Interviewer: The target is a carrier domain-containing protein from Protofrankia: MSVEATGNTRSVVTPTTICEILVERAGADPDVFLGNEHLSLTELQIDSLAVLELQAVIVERFGVEIPDEAVTMTVSEIAAVVNENL

The starting antibody Fv, with heavy (H:) and light (L:) chains each numbered sequentially, is: VH: QVQLVQSGAEVKKPGASVKVSCKASGYTSTNYAIHWVRQAPGQGLEWMGWINFGSGVANYTQMFQGRVTMTRDTSISTAYMEVSRLRSDDTAVYYCARRVSKTSIYFNLEVWGKGTTVTVSS VL: QSALTQPPSASGSPGQSVTISCTGTSSDVGGYNYVSWYQQHPGKAPKLMIYEVSKRPSGVPDRFSGSKSGNTASLTVSGLQAEDEADYYCSSSDSFGPMVFGGGTKLTVL

Backbone model:
């Protein structure tokens, strides 16, 4: 089913990684992402509680803090921020 | 017991429409999207699009925009795919398929209908 | 509209191993898209054999394995058996879609 990340020396966070976290940990409907790569989390109707869960998971797994403004970012932009700060 | 039961074969003339049904059983249909895939004779698989069974929202590939409509009836757990203005190159087997889990973002199409053969000839 | 390139045919003798390739681009197979593999016998619906590049669904024998390197995913069928003779399709997708299939590979067991 799932493969645990070995969060150490060679982590690459993809847009799909962010989607997985939102679905698995924050309860997002996976179908909202289809055809919607250019939409922000707010435009996808992903609420602030889901964003708080995403922030917590990203700190836990990658040691990176993403800003509260992530709610206005696309999944790809969030992935880029995480990768830039690894 | 999880299965998708599709309607029977259709023979149509160019310019007509065809509507294929896909009845879900053995699971809660509103928890899963239904994907449609076609296969022309001797050819490969071609993904057409999907419908979220719960919301009724559908998405189609660009190639099928304007000619394909995907709908569902939640009261009878049935999805439908309709192709209008049929051409001879629409002759194909049309499959409905369900992914493994509502909570998966992956297009792991594990459950497939047996297919519906649509023949378009004059 | 397949953007994924597969060889049109492959063959092997019983007991041998065969690898079928599926080549995309750096923006799909070489990027963050997941790859799946489907087996299709004549007149039958496709069957999911491999998902997420290398994972097997329950009931698929471990002689089917998947891998990825660069822009190319591979399905390896080891210990070939007569029933492995079928068409094999790779597919690529991400969380945004669309799903794309390769052109298919006809595997013949000699």
């Amino acid at each position: 089913m799932s493969v645990e990340a070995t969060g150490n020396t060679r982590s690459v966070v993809t847009p799909t990684t962010i989607c997985e976290i939102l679905v698995e940990r924050a309860g997002a409907d996976p179908d909202v992402f289809l055809g919607n790569e250019h939409l922000s989390l707010t435009e996808l109707q992903i609420d602030s509680l889901a964003v708080l869960e995403l922030q917590a998971v990203i700190v836990e797994r990658f040691g990176v803090e993403i800003p509260d403004e992530a709610v206005t970012m696309t999944v790809s932009e969030i992935a880029a921020v995480v990768n830039e700060n690894l | 017991q999880v299965q998708l039961v599709q309607s029977g074969a259709e023979v149509k003339k160019p310019g007509a429409s065809v509507k294929v049904s896909c009845k879900a059983s053995g699971y809660t249909s509103t928890n899963y999207a239904i994907h449609w895939v076609r296969q022309a004779p001797g050819q490969g698989l071609e993904w057409m699009g999907w419908i979220n069974f719960g919301s009724g929202v559908a998405n189609y590939t660009q190639m099928f925009q304007g000619r394909v409509t995907m709908t569902r009836d939640t009261s009878i757990s049935t999805a439908y795919m309709e192709v209008s203005r049929l051409r001879s190159d629409d002759t194909a087997v049309y499959y409905c398929a369900r992914r493994v889990s509502k909570t998966s973002i992956y297009f792991n199409l594990e459950v497939w209908g047996k297919g519906t053969t649509v023949t378009v000839s004059s | 509209q397949s953007a994924l390139t597969q060889p049109p045919s492959a063959s092997g003798s019983p007991g041998q191993s065969v690898t079928i390739s599926c080549t995309g681009t750096s923006s799909d197979v070489g990027g963050y898209n997941y790859v799946s593999w489907y087996q299709q016998h004549p007149g039958k619906a496709p069957k999911l054999m491999i998902y997420e590049v290398s994972k097997r669904p329950s009931g698929v024998p471990d002689r089917f394995s998947g891998s990825k390197s660069g822009n190319t995913a591979s399905l390896t069928v080891s210990g070939l058996q007569a029933e492995d003779e079928a068409d094999y399709y790779c597919s690529s997708s991400d969380s945004f879609g669309p799903m794309v299939f390769g052109g298919g590979t006809k595997l013949t067991v000699l």

Designer: Every structure and binding effect we discuss is predicted by computation, not measured.

Interviewer: What does the first trial, L:Tyr51Gly + L:Phe96Pro, do?

Designer: The predicted effect is negative, and no reliable pose emerges. L:Tyr51 has no stable contact to lose, but L:Phe96 lies against target Pro15, Cys19, Phe33, Glu37 and Val75, with a backbone hydrogen bond to Gly35. Proline lacks both the aromatic ring and the backbone NH, making it the likelier cause.

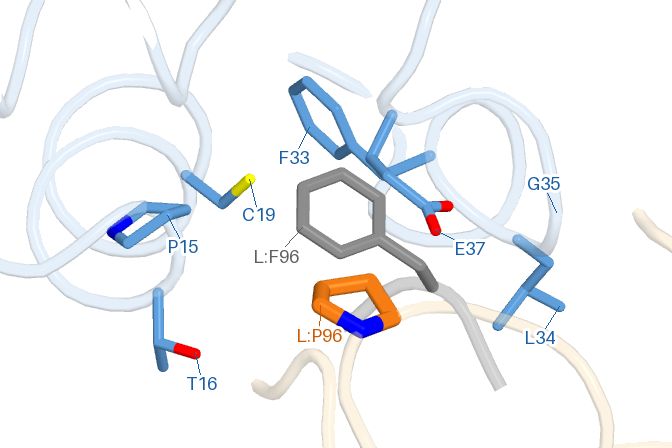
L:Phe96Pro near target Pro15, Cys19, Phe33 and Gly35, with the old side chain gray, the new one orange and target residues blue. Throughout, dashed lines are the polar contacts of just the one model drawn; a bond that most other predictions lack is treated as absent in the text.

Interviewer: And H:Tyr32Lys + H:Ile105Val + L:Ser95Ala?

Designer: The predicted effect is positive, so this becomes the current lead. H:Lys32 forms salt bridges with target Asp29 and Asp31, where tyrosine had no lasting contact. H:Val105 gives up target Thr16 but keeps Cys19, Glu20 and Val23, while L:Ala95 trades Cys19 for packing and a backbone hydrogen bond with Thr16. No single substitution can take the credit.

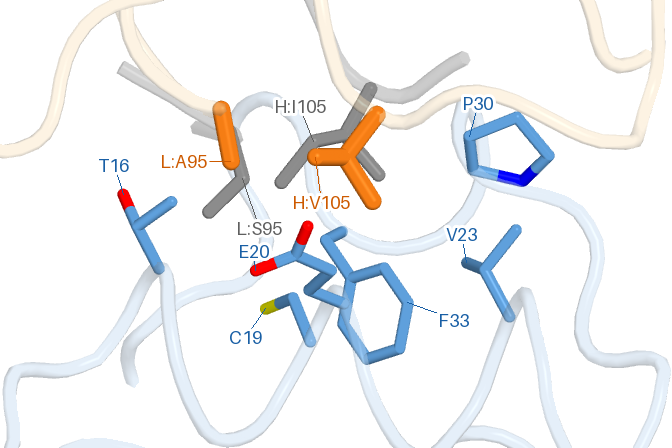
H:Ile105Val and L:Ser95Ala beside target Thr16, Cys19, Glu20 and Val23.

Interviewer: How does H:Phe107Trp + L:Ser26Thr fare?

Designer: Its predicted effect is negative. Either ring at H:107, in CDR-H3, rests on target Leu34, so the extra bulk finds no new partner, and L:26 stays out of contact. Small contacts are gained and lost elsewhere, without a clear explanation.

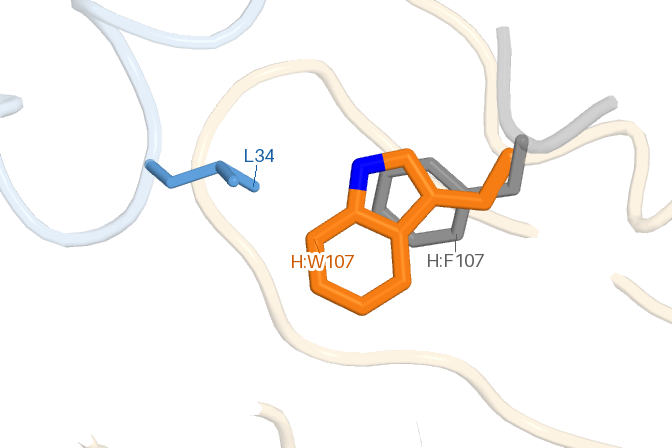
H:Phe107Trp next to target Leu34.

Interviewer: What about H:Ser104Val + L:Gly30Glu + L:Gly31Arg?

Designer: Negative, by prediction. H:Ser104 only grazes target Val23 and Pro30, whereas valine sits against Glu20 and the pose moves. Neither new light-chain residue holds a contact. A nonpolar group may be a poor partner for that acid.

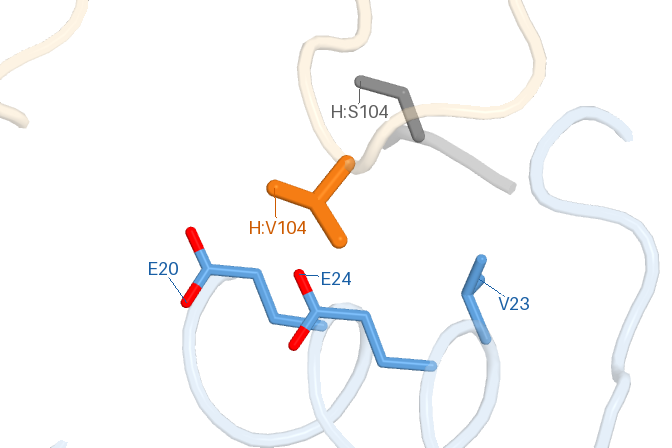
H:Ser104Val near target Glu20, Val23 and Glu24.

Interviewer: What comes of H:Leu109Phe + L:Gly31Arg?

Designer: Here the predicted effect is positive, and both carry forward. Glycine at L:31 only brushes target Arg10, but arginine now hydrogen-bonds to the backbone of Ser11, which it missed in the previous combination. H:109 makes no steady contact either way, so any contribution is probably indirect.

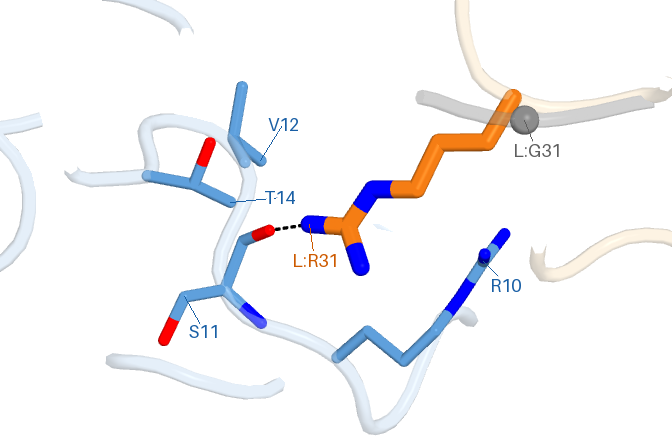
L:Gly31Arg beside target Arg10, Ser11 and Thr14.

Interviewer: And H:Asn52Asp + L:Ser26Gly + L:Ser27Tyr?

Designer: The predicted effect is negative. H:Asn52, in CDR-H2, hydrogen-bonds to the backbone of target Asp31 and Leu34. Aspartate cannot donate those bonds and brings a negative charge close to Asp31, a plausible penalty. Both light-chain positions remain off the interface.

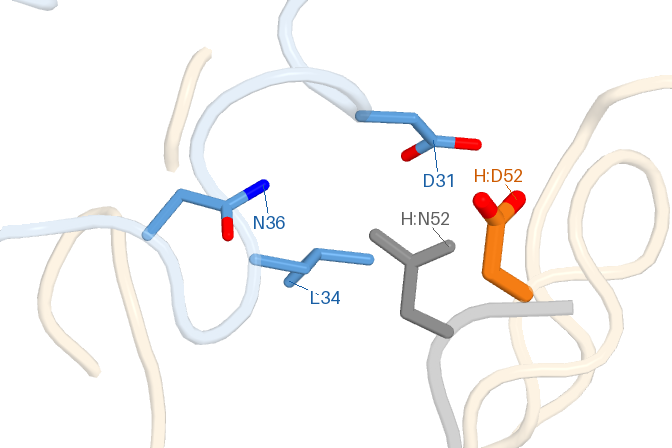
H:Asn52Asp near target Asp31, Leu34 and Asn36.

Interviewer: What happens with H:Asn31Tyr + H:Val57Asn + H:Tyr106Arg + L:Ser27Asp?

Designer: The predicted effect is strongly negative, with no dependable pose. In the current lead, H:Val57 rests on target Gly35, H:Asn31 skims Asp31, H:Tyr106 skims Thr16 and Glu20, and L:Ser27 has no partner. Those modest contacts don't reveal the cause.

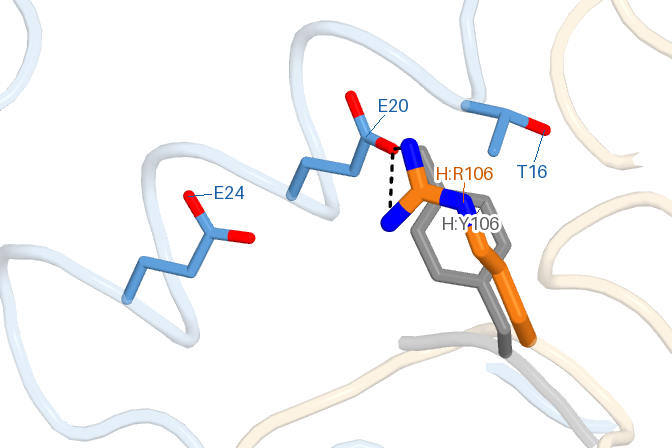
H:Tyr106Arg near target Thr16, Glu20 and Glu24.

Interviewer: How about H:Phe107Tyr + L:Arg31Tyr?

Designer: This has a negative predicted effect. H:Tyr107 keeps the packing on target Leu34, but L:Tyr31 swaps arginine's hydrogen bond to Ser11 for glancing contacts near the target's N-terminus. A new bond from H:Tyr106 to target Glu20 apparently doesn't compensate.

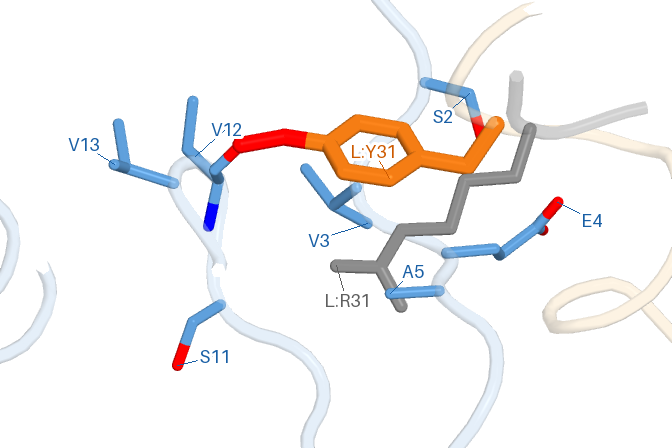
L:Arg31Tyr beside target Ser2, Glu4 and Ser11.

Interviewer: And H:Asn52Ala + H:Arg99Thr?

Designer: The predicted effect is negative, and large. H:52 loses its bonds to the backbone of target Asp31 and Leu34, while H:99 loses its salt bridge to Asp31 and its packing on Pro30. The shorter replacements hold nothing, which probably loosens the grip on this acidic stretch.

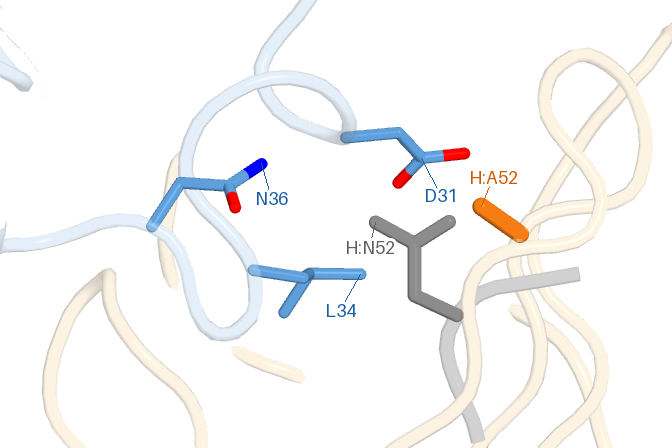
H:Asn52Ala near target Asp31, Leu34 and Asn36.

Interviewer: What does H:Lys32Tyr + H:Asn52Lys + H:Ser55Asn + L:Tyr32Ile do?

Designer: With a positive predicted effect, it becomes the current lead. H:Lys52 keeps asparagine's bonds to the backbone of target Asp31 and Leu34 and adds packing on Leu34. Restoring H:Tyr32 removes salt bridges to target Asp29 and Asp31, but H:Lys102 gains one to Asp31. H:Asn55 has no stable contact, and L:Ile32 drops a faint one with target Thr14. Positive charge may simply be better placed now.

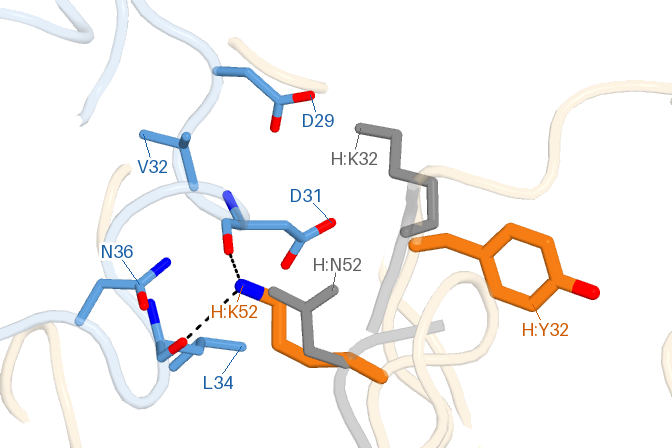
H:Asn52Lys and H:Lys32Tyr around target Asp29, Asp31 and Leu34.

Interviewer: What about H:Ser104Lys + H:Tyr106Leu?

Designer: The predicted effect is sharply negative. Lysine at H:104, like serine, only grazes target Val23 and Pro30. Leucine at H:106 hardly reaches target Thr16, where tyrosine packed, and H:Lys102 slips off Pro30. Losing the ring may matter, though hydrogen bonds appear elsewhere and the contacts don't account for so large a drop.

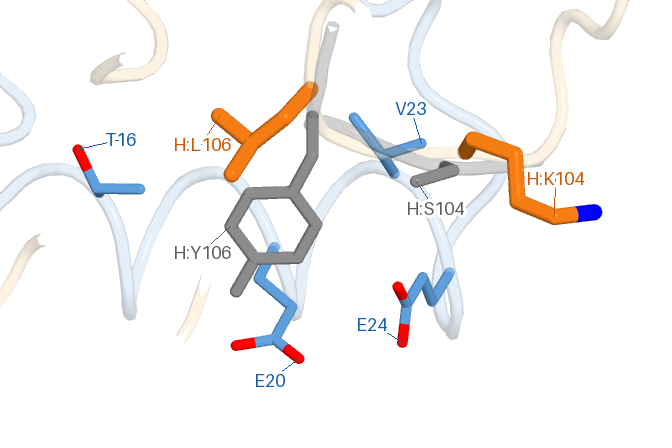
H:Tyr106Leu and H:Ser104Lys near target Thr16, Glu20 and Val23.

Interviewer: And H:Tyr32His + L:Tyr34His?

Designer: The predicted effect is positive, and both join the current lead. H:32 still only brushes target Asp31, and L:34 has no steady contact before or after. Elsewhere, H:Asn55 gains a hydrogen bond to target Asn36 and L:Phe96 picks up Leu34, while two other packing contacts go. Any benefit seems indirect.

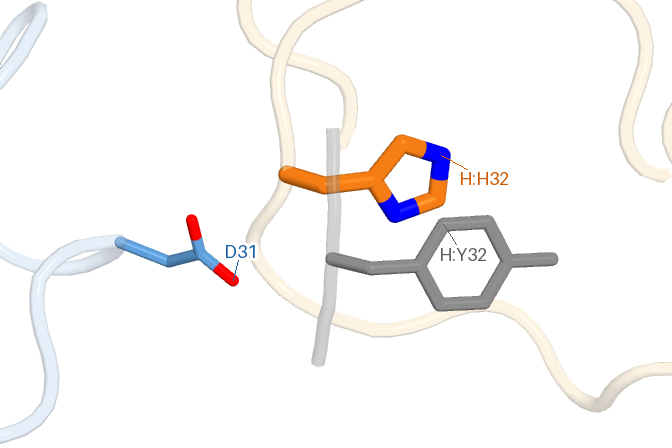
H:Tyr32His beside target Asp31.

Interviewer: How does H:His32Tyr + H:Ser101Asn + L:Pro98Asn compare?

Designer: The predicted effect is neutral, so the current lead stands. Either ring at H:32 skims target Asp31, H:101 loses only a faint touch on Pro30, and L:98 stays out of contact. Histidine at H:32 therefore looks dispensable.

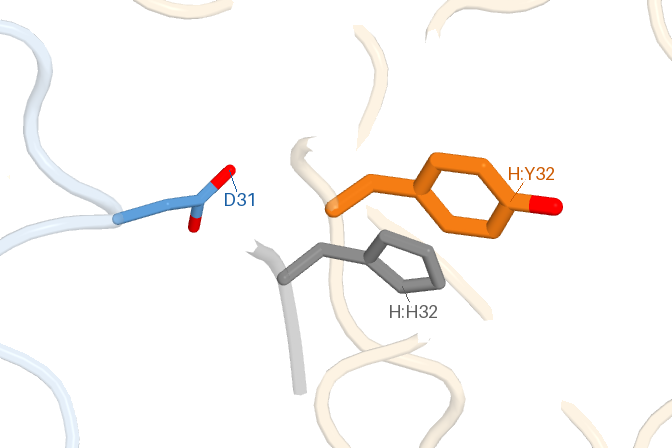
H:His32Tyr beside target Asp31.

Interviewer: What follows from H:Arg99Val + H:Lys102Ser?

Designer: A large negative predicted effect. H:Arg99 pairs with target Asp31, and H:Lys102 pairs with Asp29 and Asp31 while lying against Pro30. Valine makes no stable contact, and serine only brushes Val23 and Pro30. Losing all these salt bridges is the likely reason.

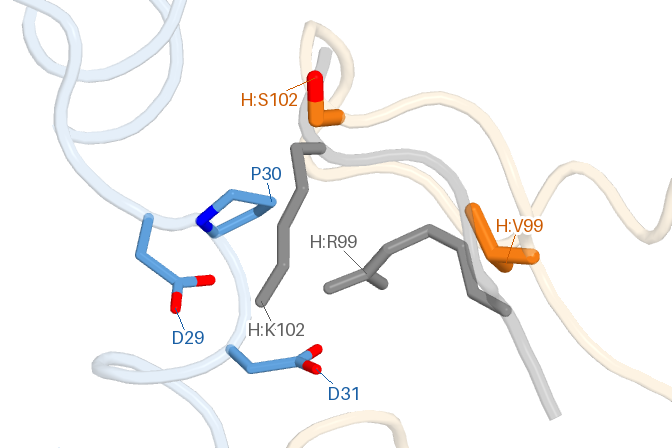
H:Lys102Ser and H:Arg99Val near target Asp29, Pro30 and Asp31.

Interviewer: And H:Phe53Met + L:Pro98Asn?

Designer: The predicted effect is essentially nil, and neither is kept. Neither position engages the target before or after. New CDR-L1 hydrogen bonds to target Ser11, Thr14 and Thr16 may offset contacts lost elsewhere, including the bond to Asn36.

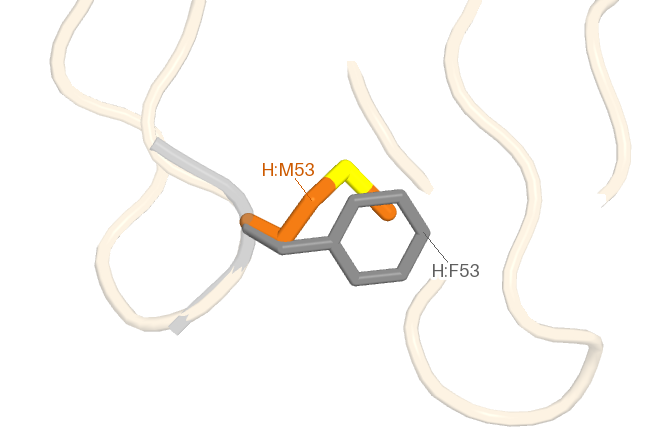
H:Phe53Met, with the old binder laid onto the new pose and no target residue close enough to draw.

Interviewer: What about H:Lys102Tyr + H:Val105Lys?

Designer: The predicted effect is heavily negative. H:102 loses its salt bridges to target Asp29 and Asp31, and H:105 leaves the patch formed by Cys19, Glu20, Val23 and Pro30. The pose moves, and neither replacement finds a partner. A long, charged side chain probably suits that mostly nonpolar patch poorly.

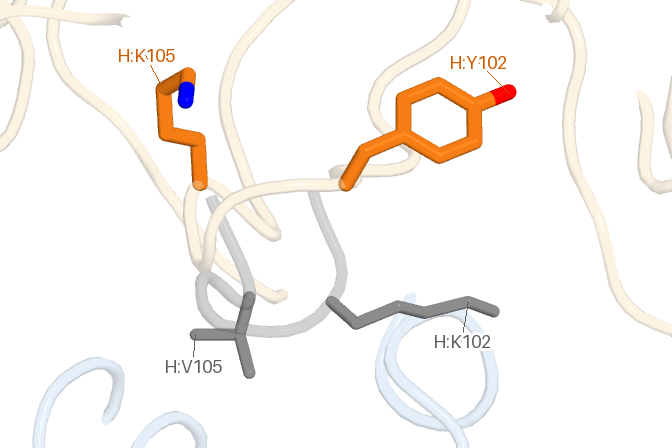
H:Val105Lys and H:Lys102Tyr, with the old binder laid onto the new pose and no target residue close enough to draw.

Interviewer: How does H:Trp50Phe + H:Lys102Phe + H:Tyr106Val + L:Ala95Leu turn out?

Designer: Its predicted effect is negative. H:Phe50 keeps target Leu34 but loses Gly35, and H:Phe102 keeps Pro30 without the salt bridges. H:Val106 forfeits tyrosine's packing on target Thr16 and Glu20 and its hydrogen bond to Glu20. L:Leu95 trades Thr16 for Cys19, Phe33 and Leu34, but that nonpolar packing apparently cannot cover the losses.

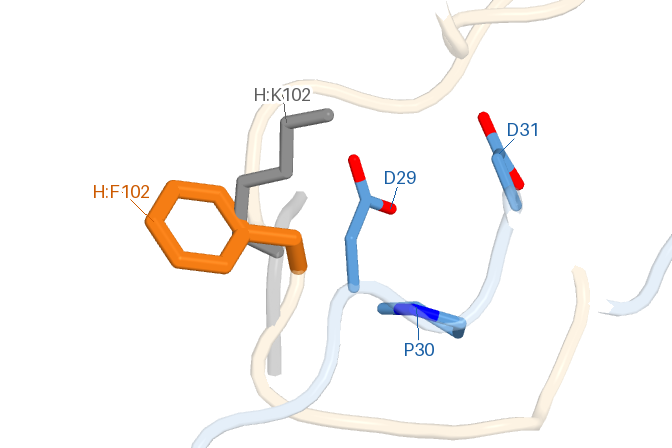
H:Lys102Phe near target Asp29, Pro30 and Asp31.

Interviewer: And H:Asn31Arg + H:Val105Ile + L:Asp94Glu + L:Pro98Arg?

Designer: The predicted effect is negative. H:Arg31 only skims the target's aspartates, H:Ile105 exchanges target Val23 for Phe33, and L:Glu94 loosens aspartate's packing on Thr16. Previously uninvolved L:98 gains a salt bridge to target Glu37, but the bond from H:Asn55 to Asn36 disappears. These mixed changes single out no cause.

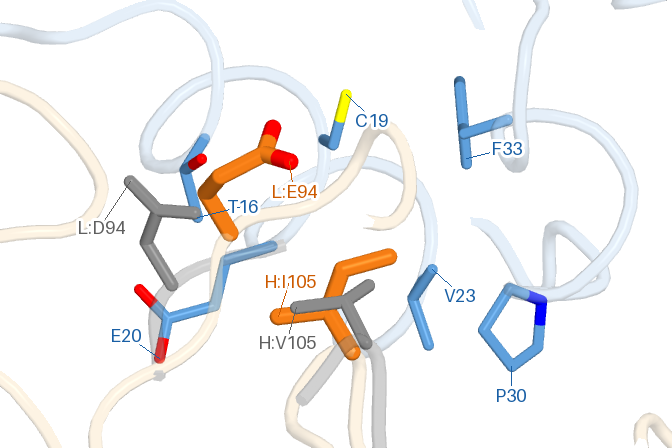
H:Val105Ile and L:Asp94Glu near target Thr16, Cys19, Val23 and Phe33.

Interviewer: Which design is best overall?

Designer: The one reached with H:Tyr32His + L:Tyr34His. Its predicted binding is far better than the start's, and its modelled interface is confident. Its sequence is: VH: QVQLVQSGAEVKKPGASVKVSCKASGYTSTNHAIHWVRQAPGQGLEWMGWIKFGNGVANYTQMFQGRVTMTRDTSISTAYMEVSRLRSDDTAVYYCARRVSKTSVYFNFEVWGKGTTVTVSS VL: QSALTQPPSASGSPGQSVTISCTGTSSDVGRINHVSWYQQHPGKAPKLMIYEVSKRPSGVPDRFSGSKSGNTASLTVSGLQAEDEADYYCSSSDAFGPMVFGGGTKLTVL

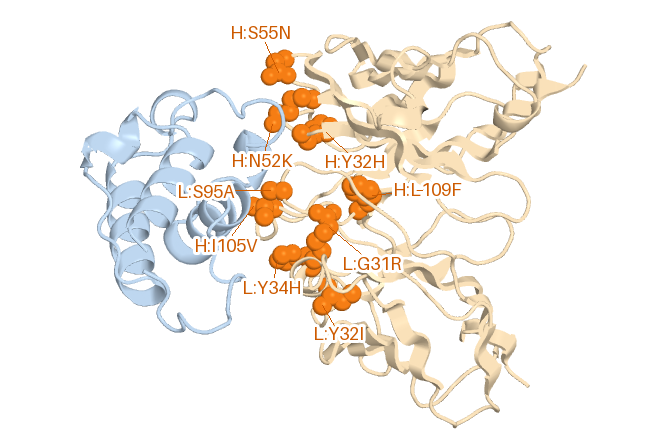
The whole final complex, with the target pale blue, the binder pale orange and side chains that differ from the start as orange spheres.

Interviewer: What does this target want from a binder?

Designer: The predictions favor positive charge facing target Asp29 and Asp31, supplied by H:Arg99 and H:Lys102, and a hydrogen-bond donor at H:52 for the backbone of Asp31 and Leu34, here lysine. They favor aromatic rings around target Leu34, from H:Trp50, H:Phe107 and L:Phe96, the last also covering Pro15, Cys19 and Phe33. A compact nonpolar residue such as H:Val105 suits the patch at target Cys19 and Val23, while H:Tyr106, L:Asp94 and L:Ala95 hold Thr16.

They disfavor an acid at H:52, removing the charge at H:99 or H:102, lysine at H:105, proline at L:96, and replacing H:Phe107 or H:Tyr106. Every trial combines substitutions, so each of these preferences is an inference.